Scientist: The target is the AraC-like ligand binding domain protein from Listeria grayi.

Target sequence: MMQKRDGFKDEKHIVFPLDNQSELLAHLLIHGSYITEIGLYPSAQYHYRERFEGTPENILIYCIEGEGIIELLNKETIQLKNGEIFCIPAKTPHRYYTKGDHPWSILWIRFVSDITTNIGNVAKKKVKINLPAKKSLIQNHFIDLLDVSEKEHHLHHIIAASKLLELLLVEIYLLEDKVSYDKQNQYLTKCIRYMNENIEKELTLKDLTYQLNISQSYLGSIFKK

Starting minibinder: PPPLFSDRPWREFDPNDPDAGVVPPKPGSPAYLLVRQLRRRRNGGNADNDEADELRDRQQRLRRRQRYLDRDDQRERRRRRRRRR

Co-folded model of the target and the binder:
Amino acid sequence: MMQKRDGFKDEKHIVFPLDNQSELLAHLLIHGSYITEIGLYPSAQYHYRERFEGTPENILIYCIEGEGIIELLNKETIQLKNGEIFCIPAKTPHRYYTKGDHPWSILWIRFVSDITTNIGNVAKKKVKINLPAKKSLIQNHFIDLLDVSEKEHHLHHIIAASKLLELLLVEIYLLEDKVSYDKQNQYLTKCIRYMNENIEKELTLKDLTYQLNISQSYLGSIFKK
Amino acid sequence: PPPLFSDRPWREFDPNDPDAGVVPPKPGSPAYLLVRQLRRRRNGGNADNDEADELRDRQQRLRRRQRYLDRDDQRERRRRRRRRR
Repeated sequence: MMQKRDGFKDEKHIVFPLDNQSELLAHLLIHGSYITEIGLYPSAQYHYRERFEGTPENILIYCIEGEGIIELLNKETIQLKNGEIFCIPAKTPHRYYTKGDHPWSILWIRFVSDITTNIGNVAKKKVKINLPAKKSLIQNHFIDLLDVSEKEHHLHHIIAASKLLELLLVEIYLLEDKVSYDKQNQYLTKCIRYMNENIEKELTLKDLTYQLNISQSYLGSIFKK
Repeated sequence: PPPLFSDRPWREFDPNDPDAGVVPPKPGSPAYLLVRQLRRRRNGGNADNDEADELRDRQQRLRRRQRYLDRDDQRERRRRRRRRR
């Protein structure tokens, strides 16, 4: 039986330089949510990982293609297929691997976040994304997050990654799958991209509403959630 | 102590061969399209330099595999293998 930990063609794997950076991790705009590692493993044939004591962080895995298995020690086995997301809780012994002849392609994040604590059962269940528009939205947020993560790890890029992580978690676990929801998420995505492109500028609510062609009341209602 | 999950014998590919066990994404697949999209965003436009991107990605894969093989996970795997015998 052959196994492969990493080294997949066209993989992405970014490690944030947060070790020995206790002041950075305590930063007001970061401490509530931060990424330690993020990646893309395309067509991960033979992929296998096992961690006897888990990891210090949560591990979110989004399967965009193929399928795999996630096993948590003394708990149920999770099959993860295209369009499905599972978050392995911090310090949980586990293994995961690609299944059969359909190797999974995954986007994944190792992270710490107060949002997962507040959501309650988020780490206990698989999330299935049925709407194609929501799959595209989630993938675009992963792409934005990968882009920011590949830049030099200056403070403002780490802050941007923290806030994009929070947005992604809210979209996966808090926002409902409805037709009107897809339109609301498109505006939210455009707003985040505009803020990321203009992070050095002082932004106002009017600047955002003008660029996104929406009302200030609507934009405010999105961010209150 | 007993093994954590499976006691199946697992063998690793040669860490010094960056192409060992590599299966490229199928053209047109979700993974293929995503990789190409990320390359376009990095290169600032429509045209990719596929040869340079391939070399960079291959070199990055090799460096990352070497780091992981030298870290605690490699020590942990070696101890587990000795216990299985």

Colleague: All structures and binding changes here are computed predictions, not measurements.

Scientist: What happens with E12->H, P24->Y, R61->E and R84->K in the binder?

Colleague: Predicted binding is much weaker. Originally, E12 touches target Q3, P24 meets target K9, and R61 lies against target G7 and F8, while R84 has no lasting partner. The mutant cannot be placed reliably, so no single mutation can be blamed.

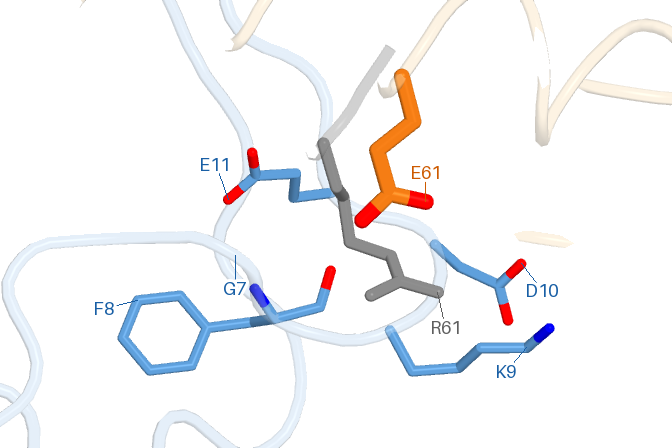
R61->E near target G7 through E11, with the old side chain gray, the new one orange and target residues blue. Dashes in these pictures mark polar contacts in a single prediction; the description keeps to bonds found in a majority of the models.

Scientist: And W10->Y, R11->D, P25->A and L69->R?

Colleague: These are predicted to be very damaging, leaving the binding mode uncertain. W10 originally rests against target M1 to Q3 and Y48, while R11 pairs its backbone with target M1 and Q3. P25 touches target S43, and L69 has no regular contact. Disturbing the paired strand is one possible cause.

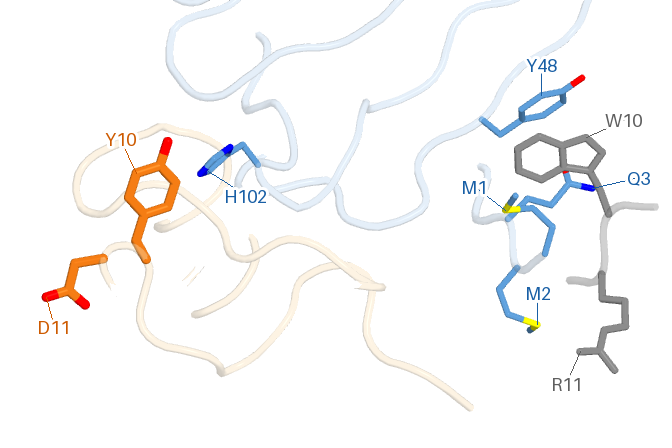
W10->Y and R11->D overlaid on the earlier pose, near target M1, M2, Q3 and Y48.

Scientist: What about R11->V, E12->Y, R42->L and R77->Y?

Colleague: They are predicted to be tolerated, without gain. V11 keeps the backbone bond to target Q3 but loses that to M1, and Y12 reaches target R5 as well as Q3. L42 removes a positive charge near target K12, and position 77 stays unengaged. Small gains and losses may cancel.

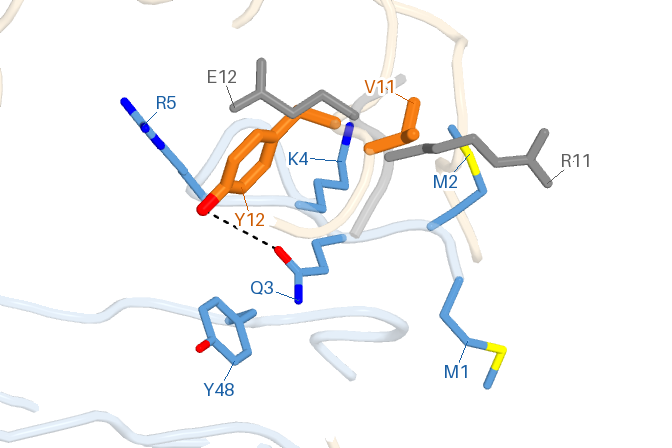
R11->V and E12->Y beside target M1 through R5.

Scientist: How do R8->K, L34->M, R39->Q and E76->M fare?

Colleague: Expected affinity is about unchanged. In the first helix, M34 keeps leucine's contacts with target L40, L107, Q139 and I143 and adds I64, so this largely hydrophobic patch seems to accept either. Q39 gives up a salt bridge to target D10 but escapes target K9's like charge. K8 loses touch with target M1, and position 76 finds no partner.

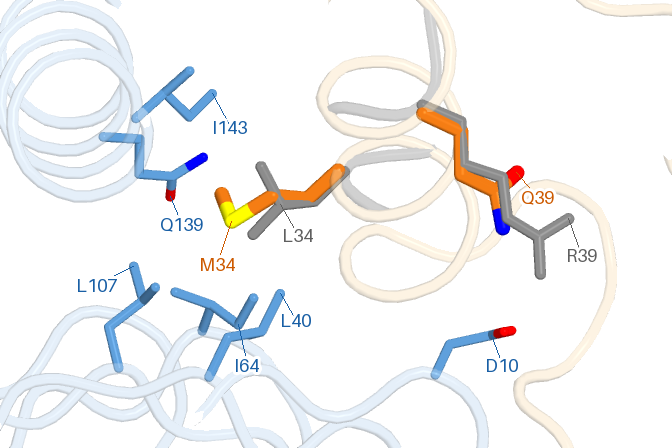
L34->M and R39->Q with target D10, L40, I64, L107, Q139 and I143.

Scientist: And F5->Q alone?

Colleague: Predicted binding hardly changes. The loop phenylalanine lies against target E50, E71 to L73, H94 and R95, whereas glutamine only grazes R95. Binder L4 picks up target R95, perhaps compensating, but the ring appears dispensable despite its extensive contacts.

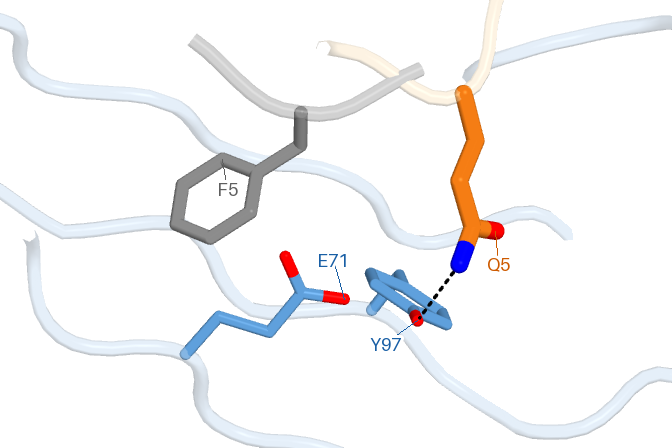
F5->Q near target E71 and Y97, with the old binder overlaid on the new pose.

Scientist: What do V23->L and V35->Y do?

Colleague: They are expected to reduce affinity sharply, and no dependable pose emerges. Loop residue V23 originally touches target Q45, and helical V35 sits against target D10 and P42. Both replacements are larger, so crowding at either site is plausible.

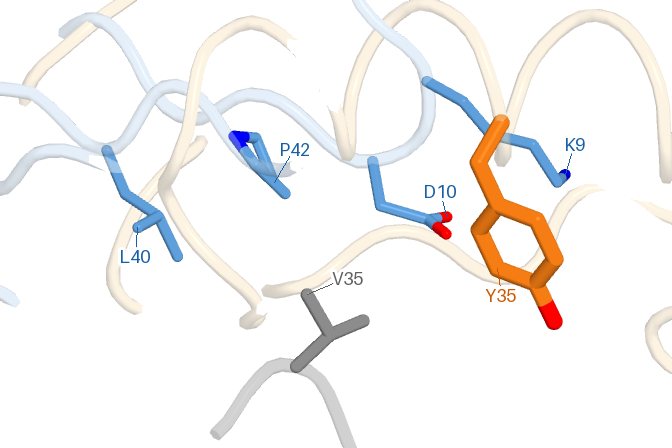
V35->Y overlaid on the earlier pose, near target K9, D10, L40 and P42.

Scientist: And G21->L?

Colleague: It is far inferior by the score, with no clear placement on the target. G21 only brushes target K4, Q45 and Y46. The loop may need glycine's tiny size or its access to unusual backbone angles.

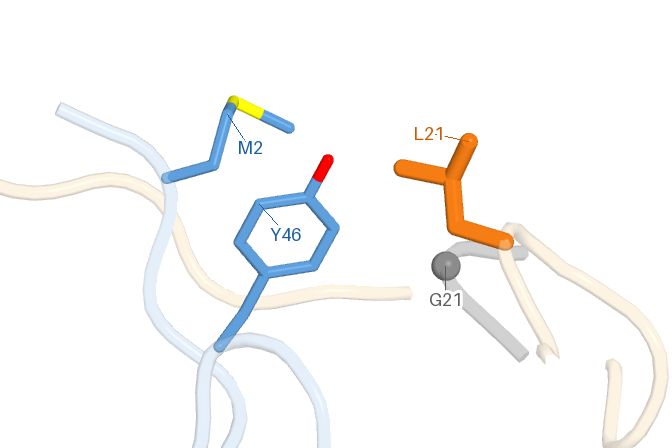
G21->L near target M2 and Y46.

Scientist: What about D7->E, P18->V, R63->E and L69->R?

Colleague: This design is superior by the score and becomes the best design so far. None of the original residues has a stable target contact. Now R69, in the second helix, forms a salt bridge with target D6 despite nearby target R5, and binder R64 and R71 engage target E11 and E37. The new bridge may help, but it isn't tested alone, and L69->R also appears in an earlier, much weaker-scoring combination.

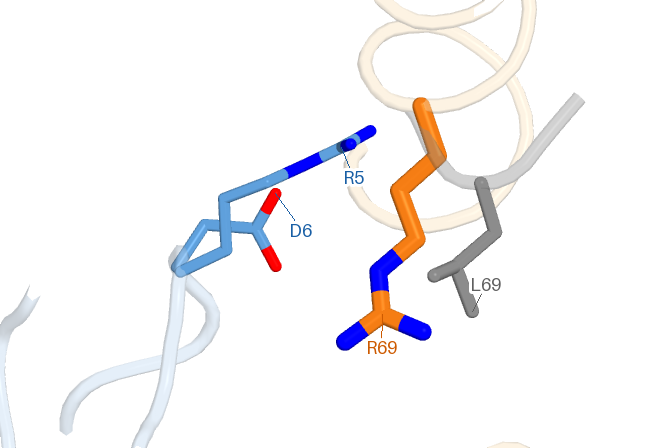
L69->R beside target R5 and D6.

Scientist: On that background, how about L34->M, V35->N, D57->R and R79->K?

Colleague: Predicted binding drops steeply. M34 loses target L40, and N35 trades valine's packing for a hydrogen bond to target D10's backbone. R57 loses aspartate's bond to that backbone, and binder R39's salt bridge to D10 disappears. K79 still pairs with target E53. Since M34 is tolerated in another combination, I suspect the disruption around target D10.

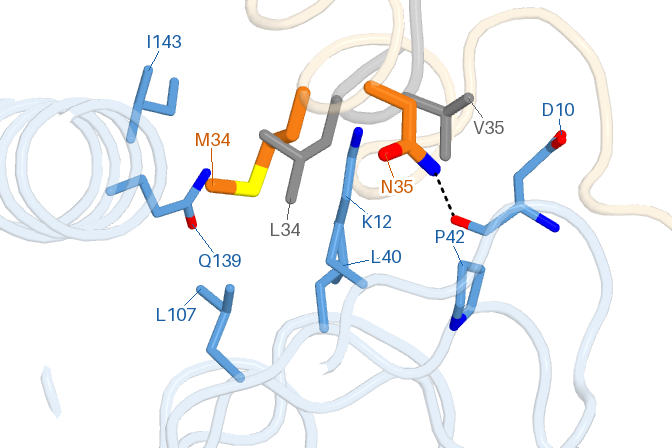
L34->M and V35->N with target D10, L40, P42, L107, Q139 and I143.

Scientist: And F13->M with P25->I?

Colleague: The pair is expected to reduce affinity. M13 retains phenylalanine's contacts with target M2, K4 and Y46, and meets Q3 through a backbone bond instead of packing. I25 swaps target S43 for D10 and P42. Losing the aromatic ring or proline's rigidity could matter, though the contacts don't settle it.

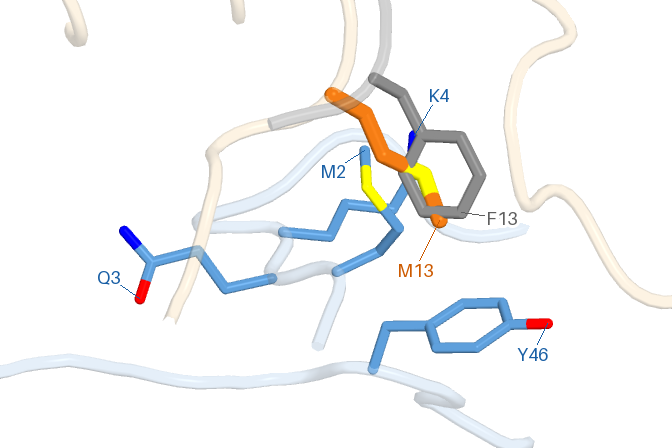
F13->M against target M2, Q3, K4 and Y46.

Scientist: What does R79->Y do?

Colleague: It is predicted to be advantageous, giving a new best design so far. Arginine, late in the second helix, forms a salt bridge with target E53. Tyrosine instead hydrogen-bonds to that residue's backbone and lies along the target loop from E53 to P56. A broad ring probably suits this surface better than an exposed charge pair. Binder D72 also gains a salt bridge to target R110.

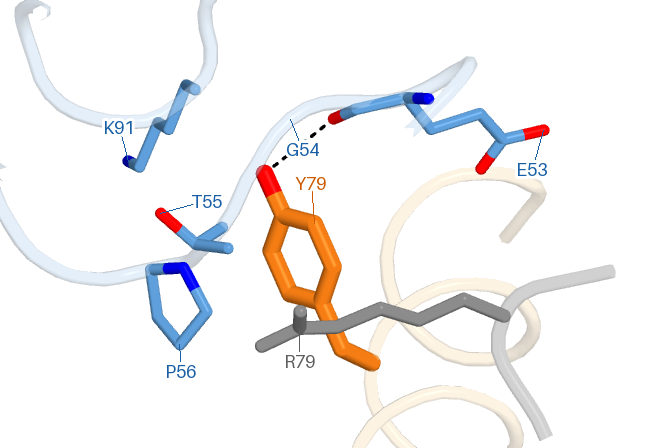
R79->Y near target E53 through P56, with the old binder overlaid on the new pose.

Scientist: And G21->P?

Colleague: Predicted binding is far weaker. Proline goes beyond glycine's glancing contacts, touching target Y46 and bonding to target K4 through the backbone, but binder A20 loses its own bond to K4. As with leucine, the loop may be unable to accommodate a side chain here without changing shape.

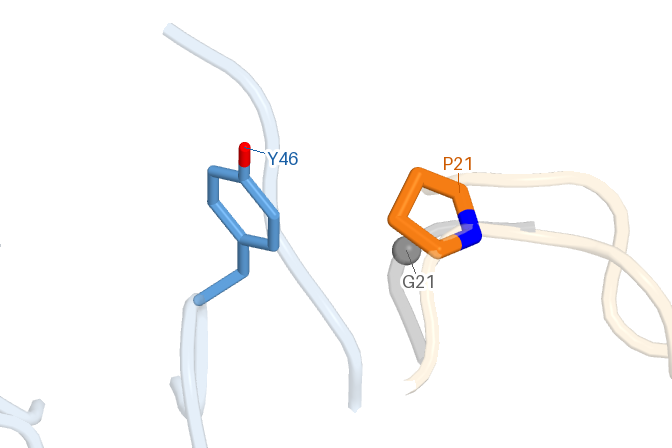
G21->P beside target Y46.

Scientist: What about R11->K and R71->F?

Colleague: Together they are expected to enhance affinity, and both carry forward in the best design so far. K11 preserves arginine's backbone pairing with target M1 and Q3 and its contact with M2. R71 has no persistent partner by this point, while F71 rests on target V15. That hydrophobic contact is the likelier contributor, although neither mutation is tested alone.

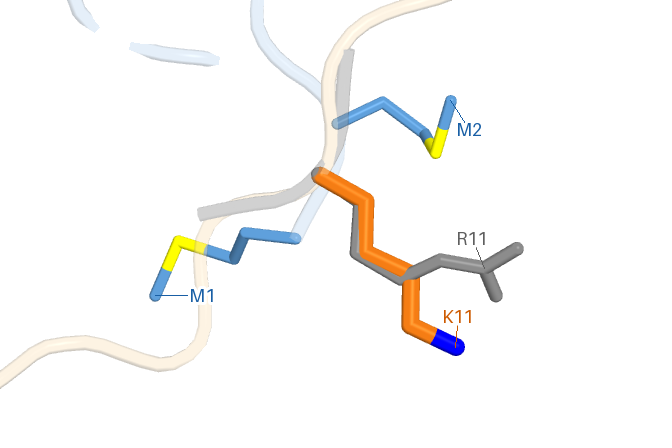
R11->K beside target M1 and M2.

Scientist: And K11->D with Y79->R?

Colleague: That design is markedly inferior by the score. D11 keeps the strand contacts, so they reveal no cost. R79 retains only target P56 from tyrosine's footprint and brings positive charge near target R110. Undoing the tyrosine probably hurts, but aspartate may too, since both designs containing it fare badly.

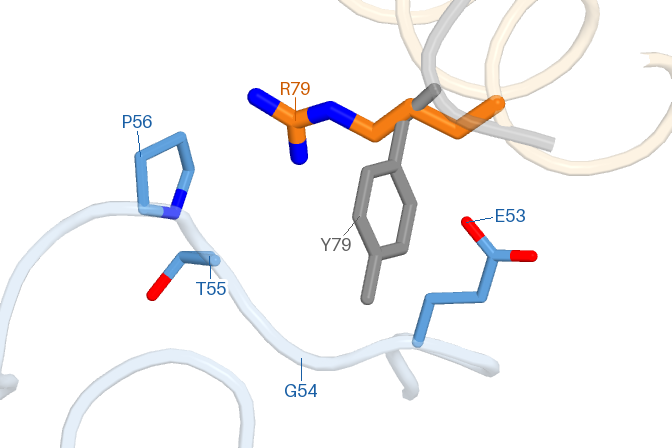
Y79->R near target E53 through P56, with the old binder overlaid on the new pose.

Scientist: How about P1->S, R42->K, F71->W and R84->K?

Colleague: They are predicted to be damaging. Position 1 stays unengaged, K42 still faces target K12's like charge, and the larger W71 reaches only target V15, as phenylalanine does. K84 loses arginine's salt bridge to target E53, which may explain part of the decline.

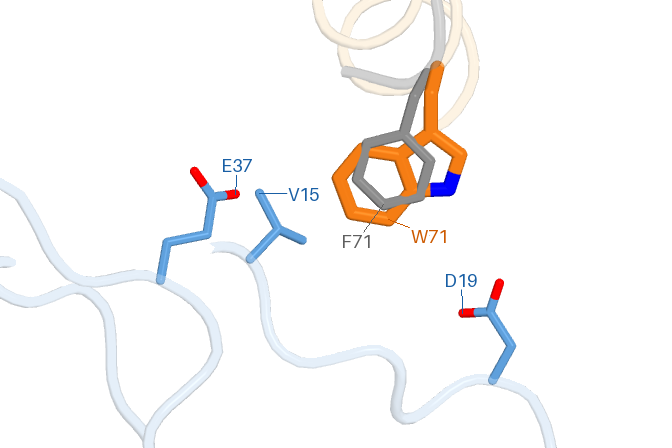
F71->W near target V15, D19 and E37.

Scientist: Which design is best overall?

Colleague: The one carrying D7->E, R11->K, P18->V, R63->E, L69->R, R71->F and R79->Y. Its modelled interface is confident, and its predicted binding is far stronger than the start's.

Final sequence: PPPLFSERPWKEFDPNDVDAGVVPPKPGSPAYLLVRQLRRRRNGGNADNDEADELRDRQQRLERRQRYRDFDDQRERRYRRRRRR

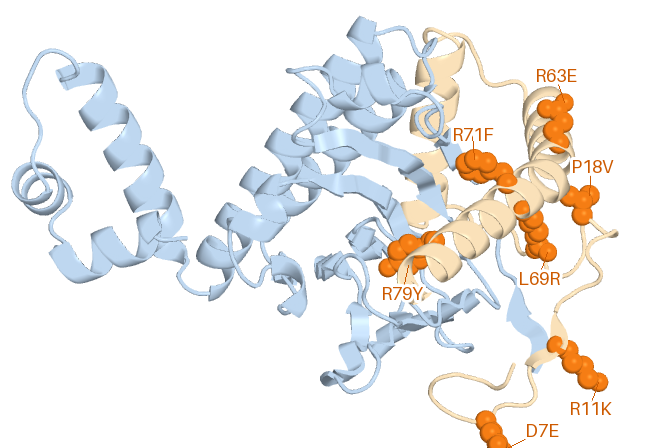
The final complex, with the target pale blue, the binder pale orange and changed side chains as orange spheres.

Scientist: So what does this target want from a binder?

Colleague: The predictions favor a strand around binder positions 10 to 13, pairing with target M1 and Q3 and flanked by aromatic W10 and F13, followed by a loop with glycine at 21. In the first helix, they favor retaining hydrophobic L34 and L38 near target I143, compact V35 against target P42, and R41 opposite target D144 and D147, though L38 and R41 are never varied.

Along the second helix, the clearest preference is tyrosine at 79. Phenylalanine at 71 against target V15, and arginines at 69 and 84 facing target D6 and E53, have support only from combined mutations. The predictions argue against leucine or proline at 21 and, less certainly, against aspartate at 11, tyrosine or asparagine at 35, and disturbing the contacts around target D10.